Let me begin with a glutamate. It sat on a helix of our target, the molybdenum cofactor guanylyltransferase from Belliella, a negative charge right beside a patch of leucine, valine and isoleucine side chains.

Here is the target: MDPKSIEAFILAGGKSSRMGEDKGLVKILGKAMVQHLIEKLNHLHIPCNIISNKANYKHFESPCFEDIIENRGPLGGLFTALSFSQKKHILLLSCDIPLIPIQALTYLLDKSLEQRINVSSIAGRYNPLFAIYPTSVLEMIVTCLRSNKLKMQDFIKKSIHQEIPLDKLVAPSPFLFTNFNSKKDLEIIPSGLVL

And here is the starting design, a 93-residue minibinder: MLKIKLSDDLTGYGFVKDSEEKSKIKDFKLVGKSKVYSGEDFVIIEGELEKDGKSKKKVYLVPKSKNPKLLKEVEENAEEIMKEFIEELKKEQ

Folding the sequences together gives this model.
């Protein structure tokens, strides 16, 4: 997929009792989780935006947007991203995977096809928050929000989509694909790791 | 994208999505009936703008309120609310 046809939206700053108030600002290896992703997207020359209901994200280089419809989970965040975007496709990222390697981003772009959802997977499990969405799905998301059917997996399965397995990229460095959902997850970072 | 305020308890967002063209909306007209999608604390109103029968844009209004009576009034008056938003949007061009 042409990188000029996309922009990225990072879902950050949601409620997380396990990480405290502001997950995207938690530091891993000396940087906020969201900063890790911003730097990788900047390296790839992909415009980057942050979706958060908190003003704390003003200090980053990226524009910040609050959810148009609150308390609707990641699907509400996707609705906001597709509503603001002027591109044909958006890259949706969670701040939960801050260490995702640049090679995984380029692989996702290289394998992605137009006019469909391109969802990453590991061992057959979809990650809706490392995926490329066409702005044309906005109408289907509206239907899901009206009916309060918010499960991202179900939304993807009902849509025209492609699975992009990351298993070959994960195998040599599974640590880089870790989801950081609690402070306990921070303990898995190898001592002395420098990225 | 525009933040909207219809009253103290009725706010939200309005935005236009292009399908083919970056032109201003001044020459576009609302066509057909707007679609209305009602949620618990929001309404989504989807309208279609057309220029010369060929160029199309979608317009969205997302009024939000914790007051169900106001949201019901939005649903019942969705077409007029959409028309007023479009006229306001044209004034800003």
């Amino acid at each position: 997929m042409d990188p000029k046809s996309i922009e990225a939206f990072i879902l950050a700053g949601g409620k997380s009792s396990r990480m405290g108030e502001d997950k995207g600002l938690v530091k891993i290896l000396g940087k906020a989780m969201v900063q890790h992703l911003i730097e990788k997207l900047n390296h790839l020359h992909i415009p980057c935006n942050i979706i958060s209901n908190k003003a704390n994200y003003k200090h980053f280089e990226s524009p910040c947007f609050e959810d148009i419809i609150e308390n609707r989970g990641p699907l509400g965040g996707l609705f906001t991203a597709l509503s603001f975007s002027q591109k044909k496709h958006i890259l949706l990222l969670s701040c939960d995977i801050p260490l995702i390697p640049i090679q995984a981003l380029t692989y996702l772009l290289d394998k992605s096809l137009e006019q469909r959802i391109n969802v990453s997977s590991i061992a057959g499990r979809y990650n809706p928050l490392f995926a490329i969405y066409p702005t044309s799905v906005l109408e289907m998301i509206v239907t899901c929000l009206r009916s309060n059917k918010l499960k991202m997996q179900d939304f993807i399965k009902k849509s025209i989509h492609q699975e992009i397995p990351l298993d070959k990229l994960v195998a040599p460095s599974p640590f880089l694909f870790t989801n950081f959902n609690s402070k306990k997850d921070l303990e898995i970072i190898p001592s002395g790791l420098v990225l | 994208m525009l933040k909207i305020k219809l009253s103290d308890d009725l706010t939200g967002y309005g935005f236009v999505k292009d399908s083919e063209e970056k032109s201003k909306i001044k020459d576009f007209k609302l066509v057909g009936k707007s679609k209305v999608y009602s949620g618990e604390d929001f309404v989504i109103i989807e309208g279609e703008l057309e220029k010369d029968g060929k160029s199309k844009k979608k317009v969205y209004l997302v009024p939000k309120s914790k007051n169900p009576k106001l949201l019901k009034e939005v649903e019942e008056n969705a077409e007029e609310i959409m028309k007023e938003f479009i006229e306001e949007l044209k004034k800003e061009q």

Every structure and effect I describe came from prediction, and none was confirmed by experiment.

That glutamate was the target's E139. The binder laid its strands across it and the neighbouring L138, V142, I68 and I69. Each candidate was made from the incumbent, the best design up to then, and compared with it.

We begin with F to L at position 85, in a binder helix, where the phenylalanine had no lasting contact with the target. After this change, the predicted affinity was higher, and the candidate became the incumbent. The leucine made no lasting contact either, but the binder's F42, I44 and K66 gained contacts with the target's R72, F79 and E70, respectively, while its M1 and K64 let go of I68. Any benefit was presumably indirect.

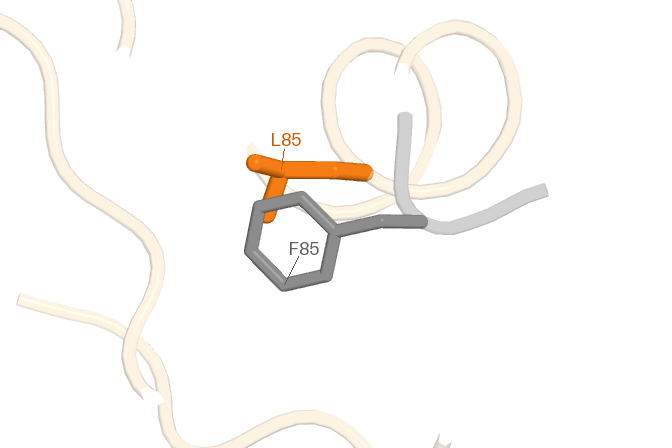
F to L at position 85, with the old side chain gray and the new one orange; target residues, blue in these close-ups, are too distant to appear. Throughout, dashed lines are the polar contacts of just the one model drawn; the text counts only contacts that most of the models share.

Next came S to L at position 19, S to P at 34, and E to V at 46. The loop serine at 19 had grazed the target's K88, the one at 34 had no steady partner, and the strand glutamate had sat close to the target's E139. This variant was predicted to perform better than the incumbent, and all three changes were carried forward. The new leucine and proline made no stable contact, and the valine only brushed E139. The binder's K35 now formed a salt bridge with E139, and its D18 a hydrogen bond with the target's T135. Relief of charge repulsion is a plausible reason, though no change was isolated.

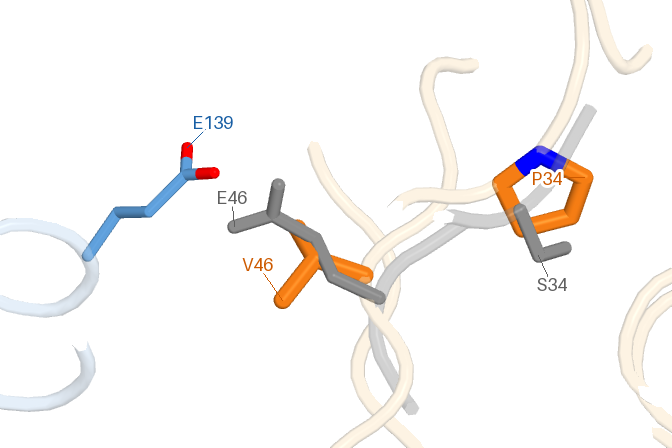
E to V at position 46 and S to P at 34, with the target's E139.

Consider K to T at position 58, where a strand lysine had lain against the target's E139 in a salt bridge. Compared with the incumbent, this change was predicted to reduce affinity. The threonine made no steady contact, probably because a short, neutral side chain could replace neither the lysine's reach nor its charge.

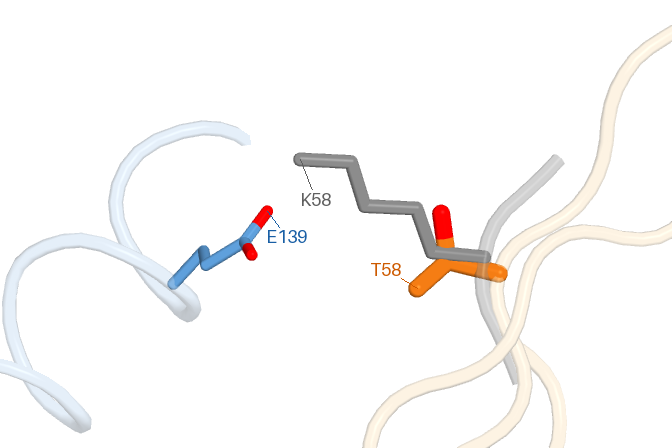
K to T at position 58, with the target's E139.

The following candidate combined F to Y at position 15, Y to W at 37, and D to E at 41. The phenylalanine had touched the target's S83 and L138. The tyrosine had hydrogen-bonded to E139 and lain along V142, T143 and R146, and the aspartate had paired with R72. After these changes, the modelled affinity was far lower. The binder's Y15 gained a hydrogen bond to S83 but left L138, its W37 kept only V142 and R146, and its E41 lost the salt bridge. Any of these losses could have contributed.

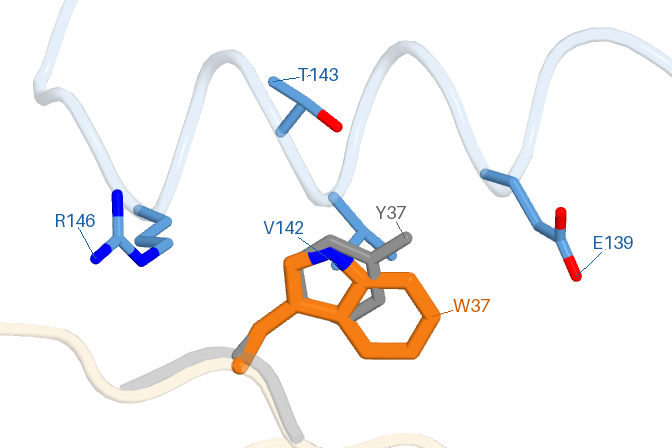
Y to W at position 37, with the target's E139, V142, T143 and R146.

Now take Y to F at position 13, F to H at 15, and K to Y at 17, all on one strand. The tyrosine had rested on the target's I68, and the phenylalanine on S83 and L138. The lysine had hydrogen-bonded to the backbone of L82, S83 and S85, and touched T135 and L138. In the prediction, this variant performed far worse than the incumbent. It had no reliable placement, so I can only suggest that losing the lysine's hydrogen bonds played a part.

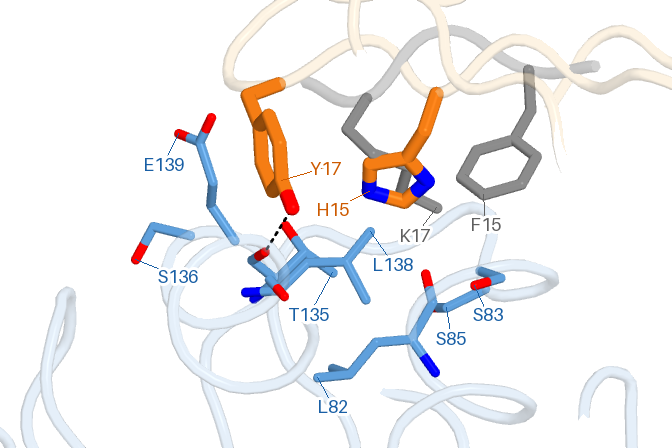
K to Y at position 17 and F to H at 15, with target residues including L82, S83, S85 and L138.

Then came V to E at position 62, a strand valine that had nestled against the target's I68 and F79. This change was predicted to reduce affinity sharply. The complex could not be modelled with confidence; a charge was probably costly to bury between those nonpolar side chains.

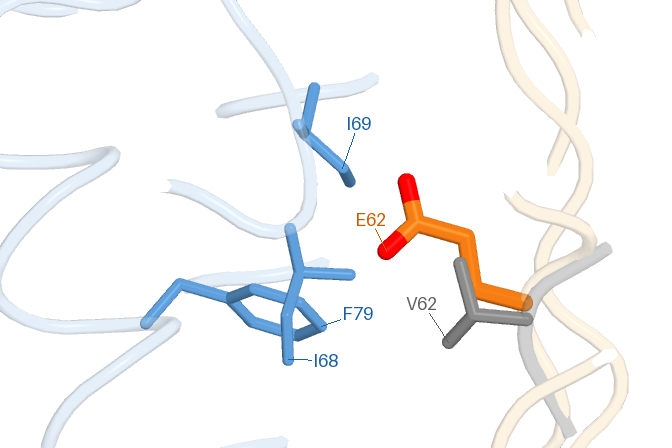
V to E at position 62, laid onto the earlier design's pose, with the target's I68, I69 and F79.

Another candidate carried L to K at position 19, where the loop leucine had no regular partner on the target. Afterwards, the computed affinity was lower. The lysine just grazed the target's K88, and the binder's D18 lost its hydrogen bond to T135. The loop may have shifted, but the contacts gave no clear explanation.

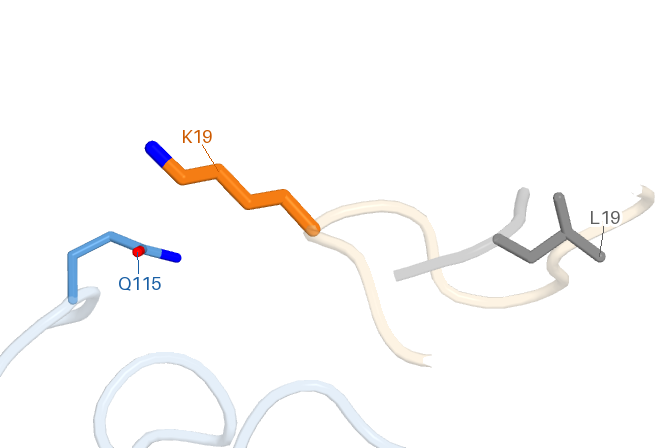
L to K at position 19, with the old binder laid onto the new pose and the target's Q115 drawn.

We turn to F to A at position 42. This loop phenylalanine had sat among the target's I69, R72, L145 and R146. The variant was predicted to perform far worse than the incumbent. Alanine scarcely reached I69 and R72, and likely left bare the nonpolar surface that the ring had covered.

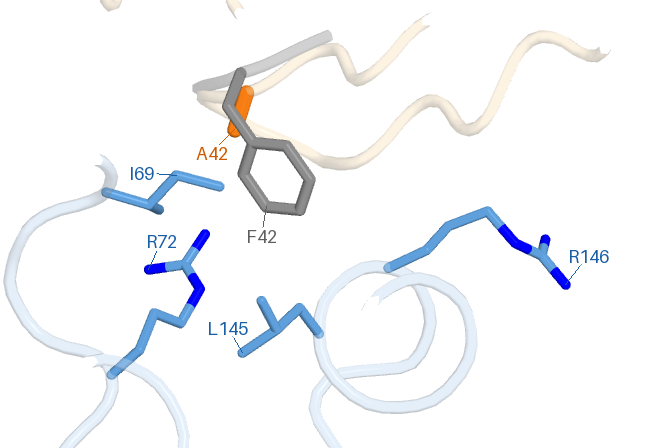
F to A at position 42, with the target's I69, R72, L145 and R146.

The next set was F to N at position 15, K to A at 35, and K to E at 58. The ring had met the target's S83 and L138, and both lysines had formed salt bridges with E139. Together, these changes were expected to reduce affinity greatly. No trustworthy pose emerged. Removing the ring and putting an acid opposite E139 may both have hurt, but I cannot divide the blame.

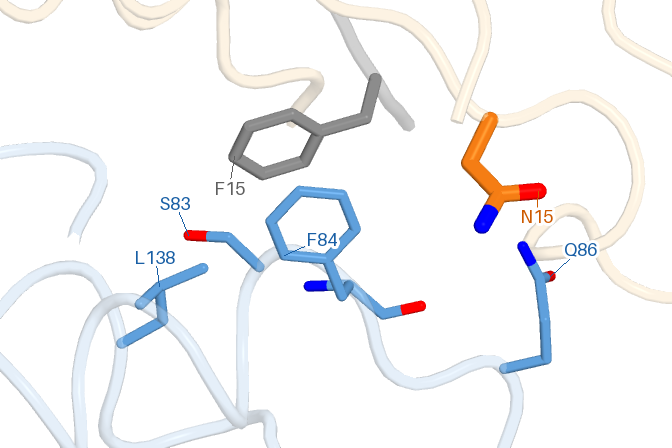
F to N at position 15, laid onto the earlier design's pose, with the target's S83, F84, Q86 and L138.

Then we had G to Q at position 39, V to G at 46, and Y to L at 60. The glycine had skimmed the target's R146, the valine had brushed E139, and the tyrosine had leaned on L138. After these changes, the predicted affinity was much lower. The glutamine hydrogen-bonded to the backbone of R146 and the leucine still met L138, but position 46 lost touch, and the binder's K17 and D18 left T135. Perhaps glycine loosened the strand, though it was not tested alone.

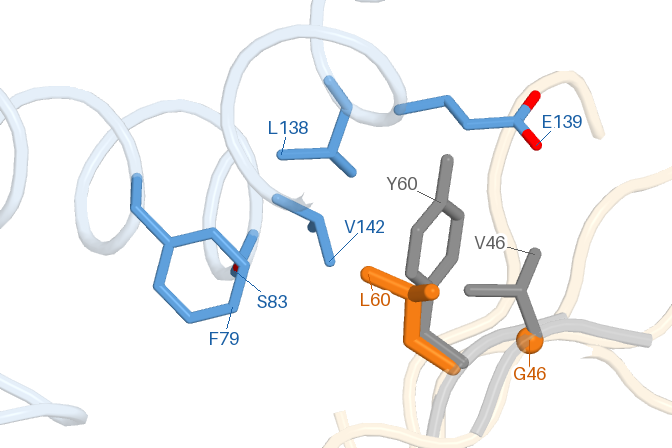
Y to L at position 60 and V to G at 46, with the target's F79, S83, L138, E139 and V142.

Consider next M to L at position 1, K to N at 17, and V to F at 62. The methionine had lain on the target's S83 and F84, the lysine had held the backbone of L82, S83 and S85, and the valine had met I68 and F79. This variant performed far worse than the incumbent in the modelling. Its placement was too uncertain to read contacts from. Asparagine may have been too short to stand in for lysine, but the other changes could equally have mattered.

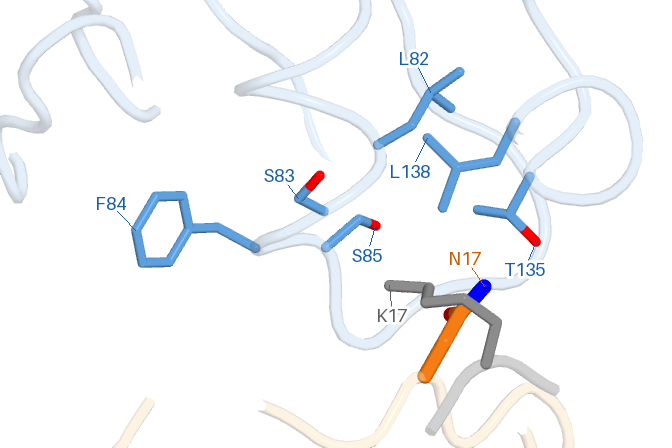
K to N at position 17, with target residues including L82, S83, S85 and T135.

We return to the phenylalanine among the target's I69, R72, L145 and R146, with F to W at position 42. Compared with the incumbent, this was predicted to reduce affinity. Tryptophan kept I69, L145 and R146 but lost R72. It cost less than alanine had, suggesting that the site rewarded a ring and fitted phenylalanine best of those tried.

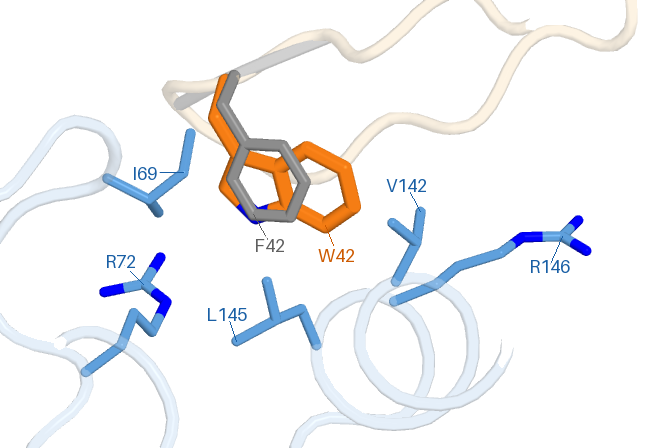
F to W at position 42, with the target's I69, R72, V142, L145 and R146.

A further candidate joined M to Y at position 1, G to D at 39, and D to E at 41. The methionine had touched the target's S83 and F84, the glycine had skimmed R146, and the aspartate had paired with R72. Afterwards, the computed affinity was far lower. Both new acids formed salt bridges with R72, while the tyrosine met F65 and F84 but left S83, and the binder's K17 and D18 lost T135. The extra charge pairing apparently could not offset the combined disturbance.

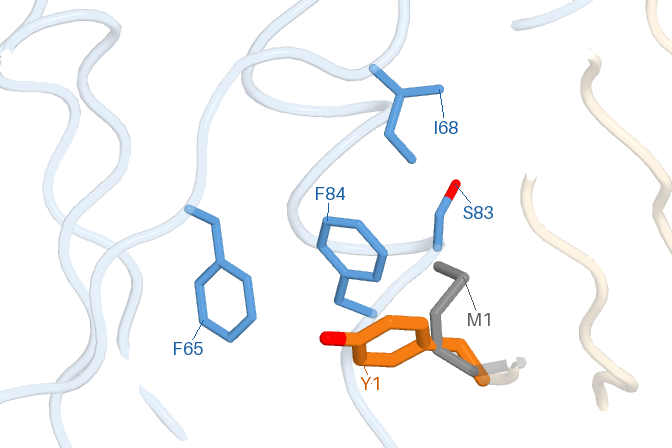
M to Y at position 1, with the target's F65, I68, S83 and F84.

Now take F to L at position 15 on its own, replacing the ring that had spanned the target's S83 and L138. The variant was predicted to perform far worse than the incumbent. Leucine kept S83 but lost L138, as tyrosine had earlier. Being nonpolar was seemingly not enough; the position appeared to need phenylalanine's particular shape.

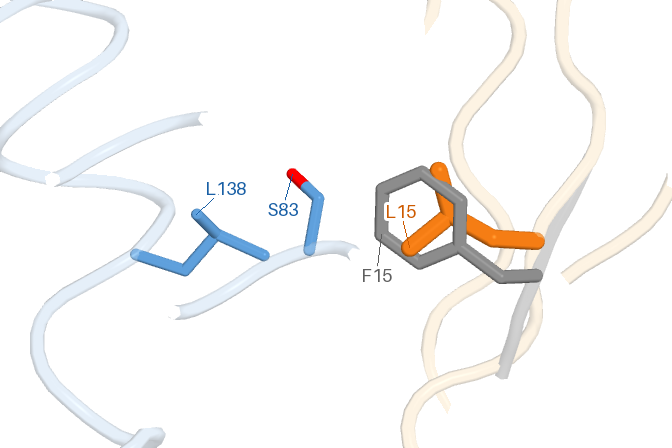
F to L at position 15, with the target's S83 and L138.

Then came V to F at position 62 alone, again replacing the valine against the target's I68 and F79. This change was expected to reduce affinity substantially. The ring kept both contacts and added S83, but the binder's Y13, K17 and K35 lost their holds on I68, L138 and E139, respectively. The extra bulk probably pushed the surfaces out of register.

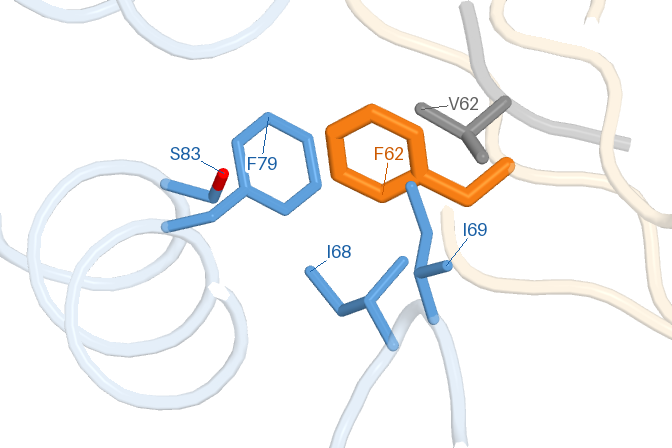
V to F at position 62, with the target's I68, I69, F79 and S83.

And consider M to W at position 1, where the terminal methionine had lain across the target's S83 and F84. After this change, the modelled affinity was far lower. Tryptophan touched only F84. Every variant that replaced this methionine had fared poorly, so its slender, flexible chain may have suited the spot, although only tryptophan was tested alone.

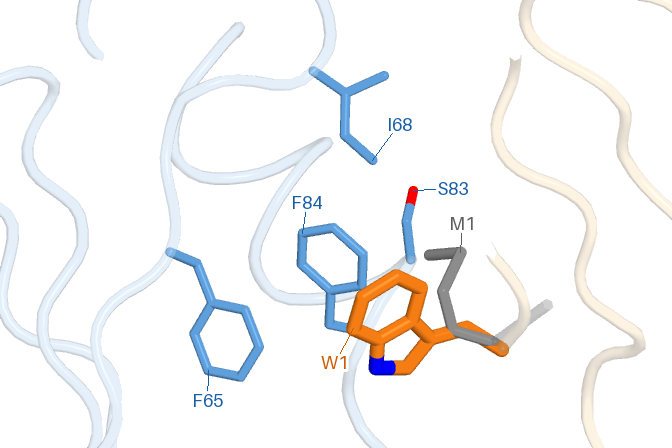
M to W at position 1, with the target's F65, I68, S83 and F84.

The best design overall was therefore the second candidate, carrying F to L at position 85, S to L at 19, S to P at 34, and E to V at 46. It was predicted to bind far better than the starting design, with a confidently modelled interface.

Here is its sequence: MLKIKLSDDLTGYGFVKDLEEKSKIKDFKLVGKPKVYSGEDFVIIVGELEKDGKSKKKVYLVPKSKNPKLLKEVEENAEEIMKELIEELKKEQ

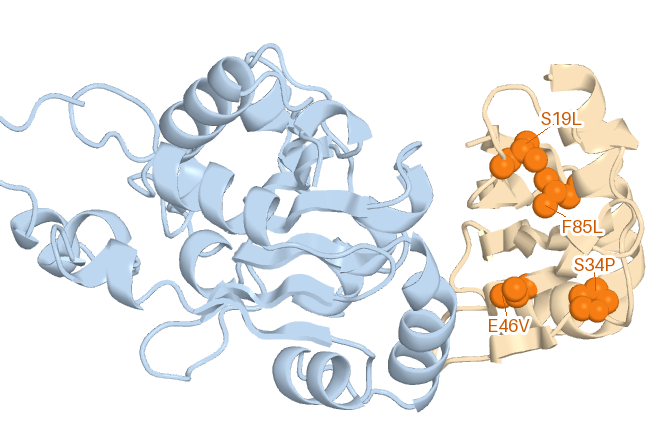
The whole final complex, with the target pale blue, the binder pale orange and the side chains that differ from the start as orange spheres.

So what did this target want? The predictions favored closely fitted nonpolar side chains on the binder: phenylalanine at 42 against the target's I69, R72, L145 and R146, phenylalanine at 15 across S83 and L138, a small valine at 62 against I68 and F79, and methionine at 1 over S83 and F84. Facing the target's E139, they favored lysine at 58 and, less certainly, lysine at 35, tyrosine at 37 and a neutral valine at 46. Lysine at 17, holding the target's backbone, and aspartate at 41, paired with R72, also seemed worth keeping, though they were only ever changed in combination. The predictions argued against acids near E139, charge at 62, extra bulk at 1, 42 or 62, and smaller side chains at 15 or 42.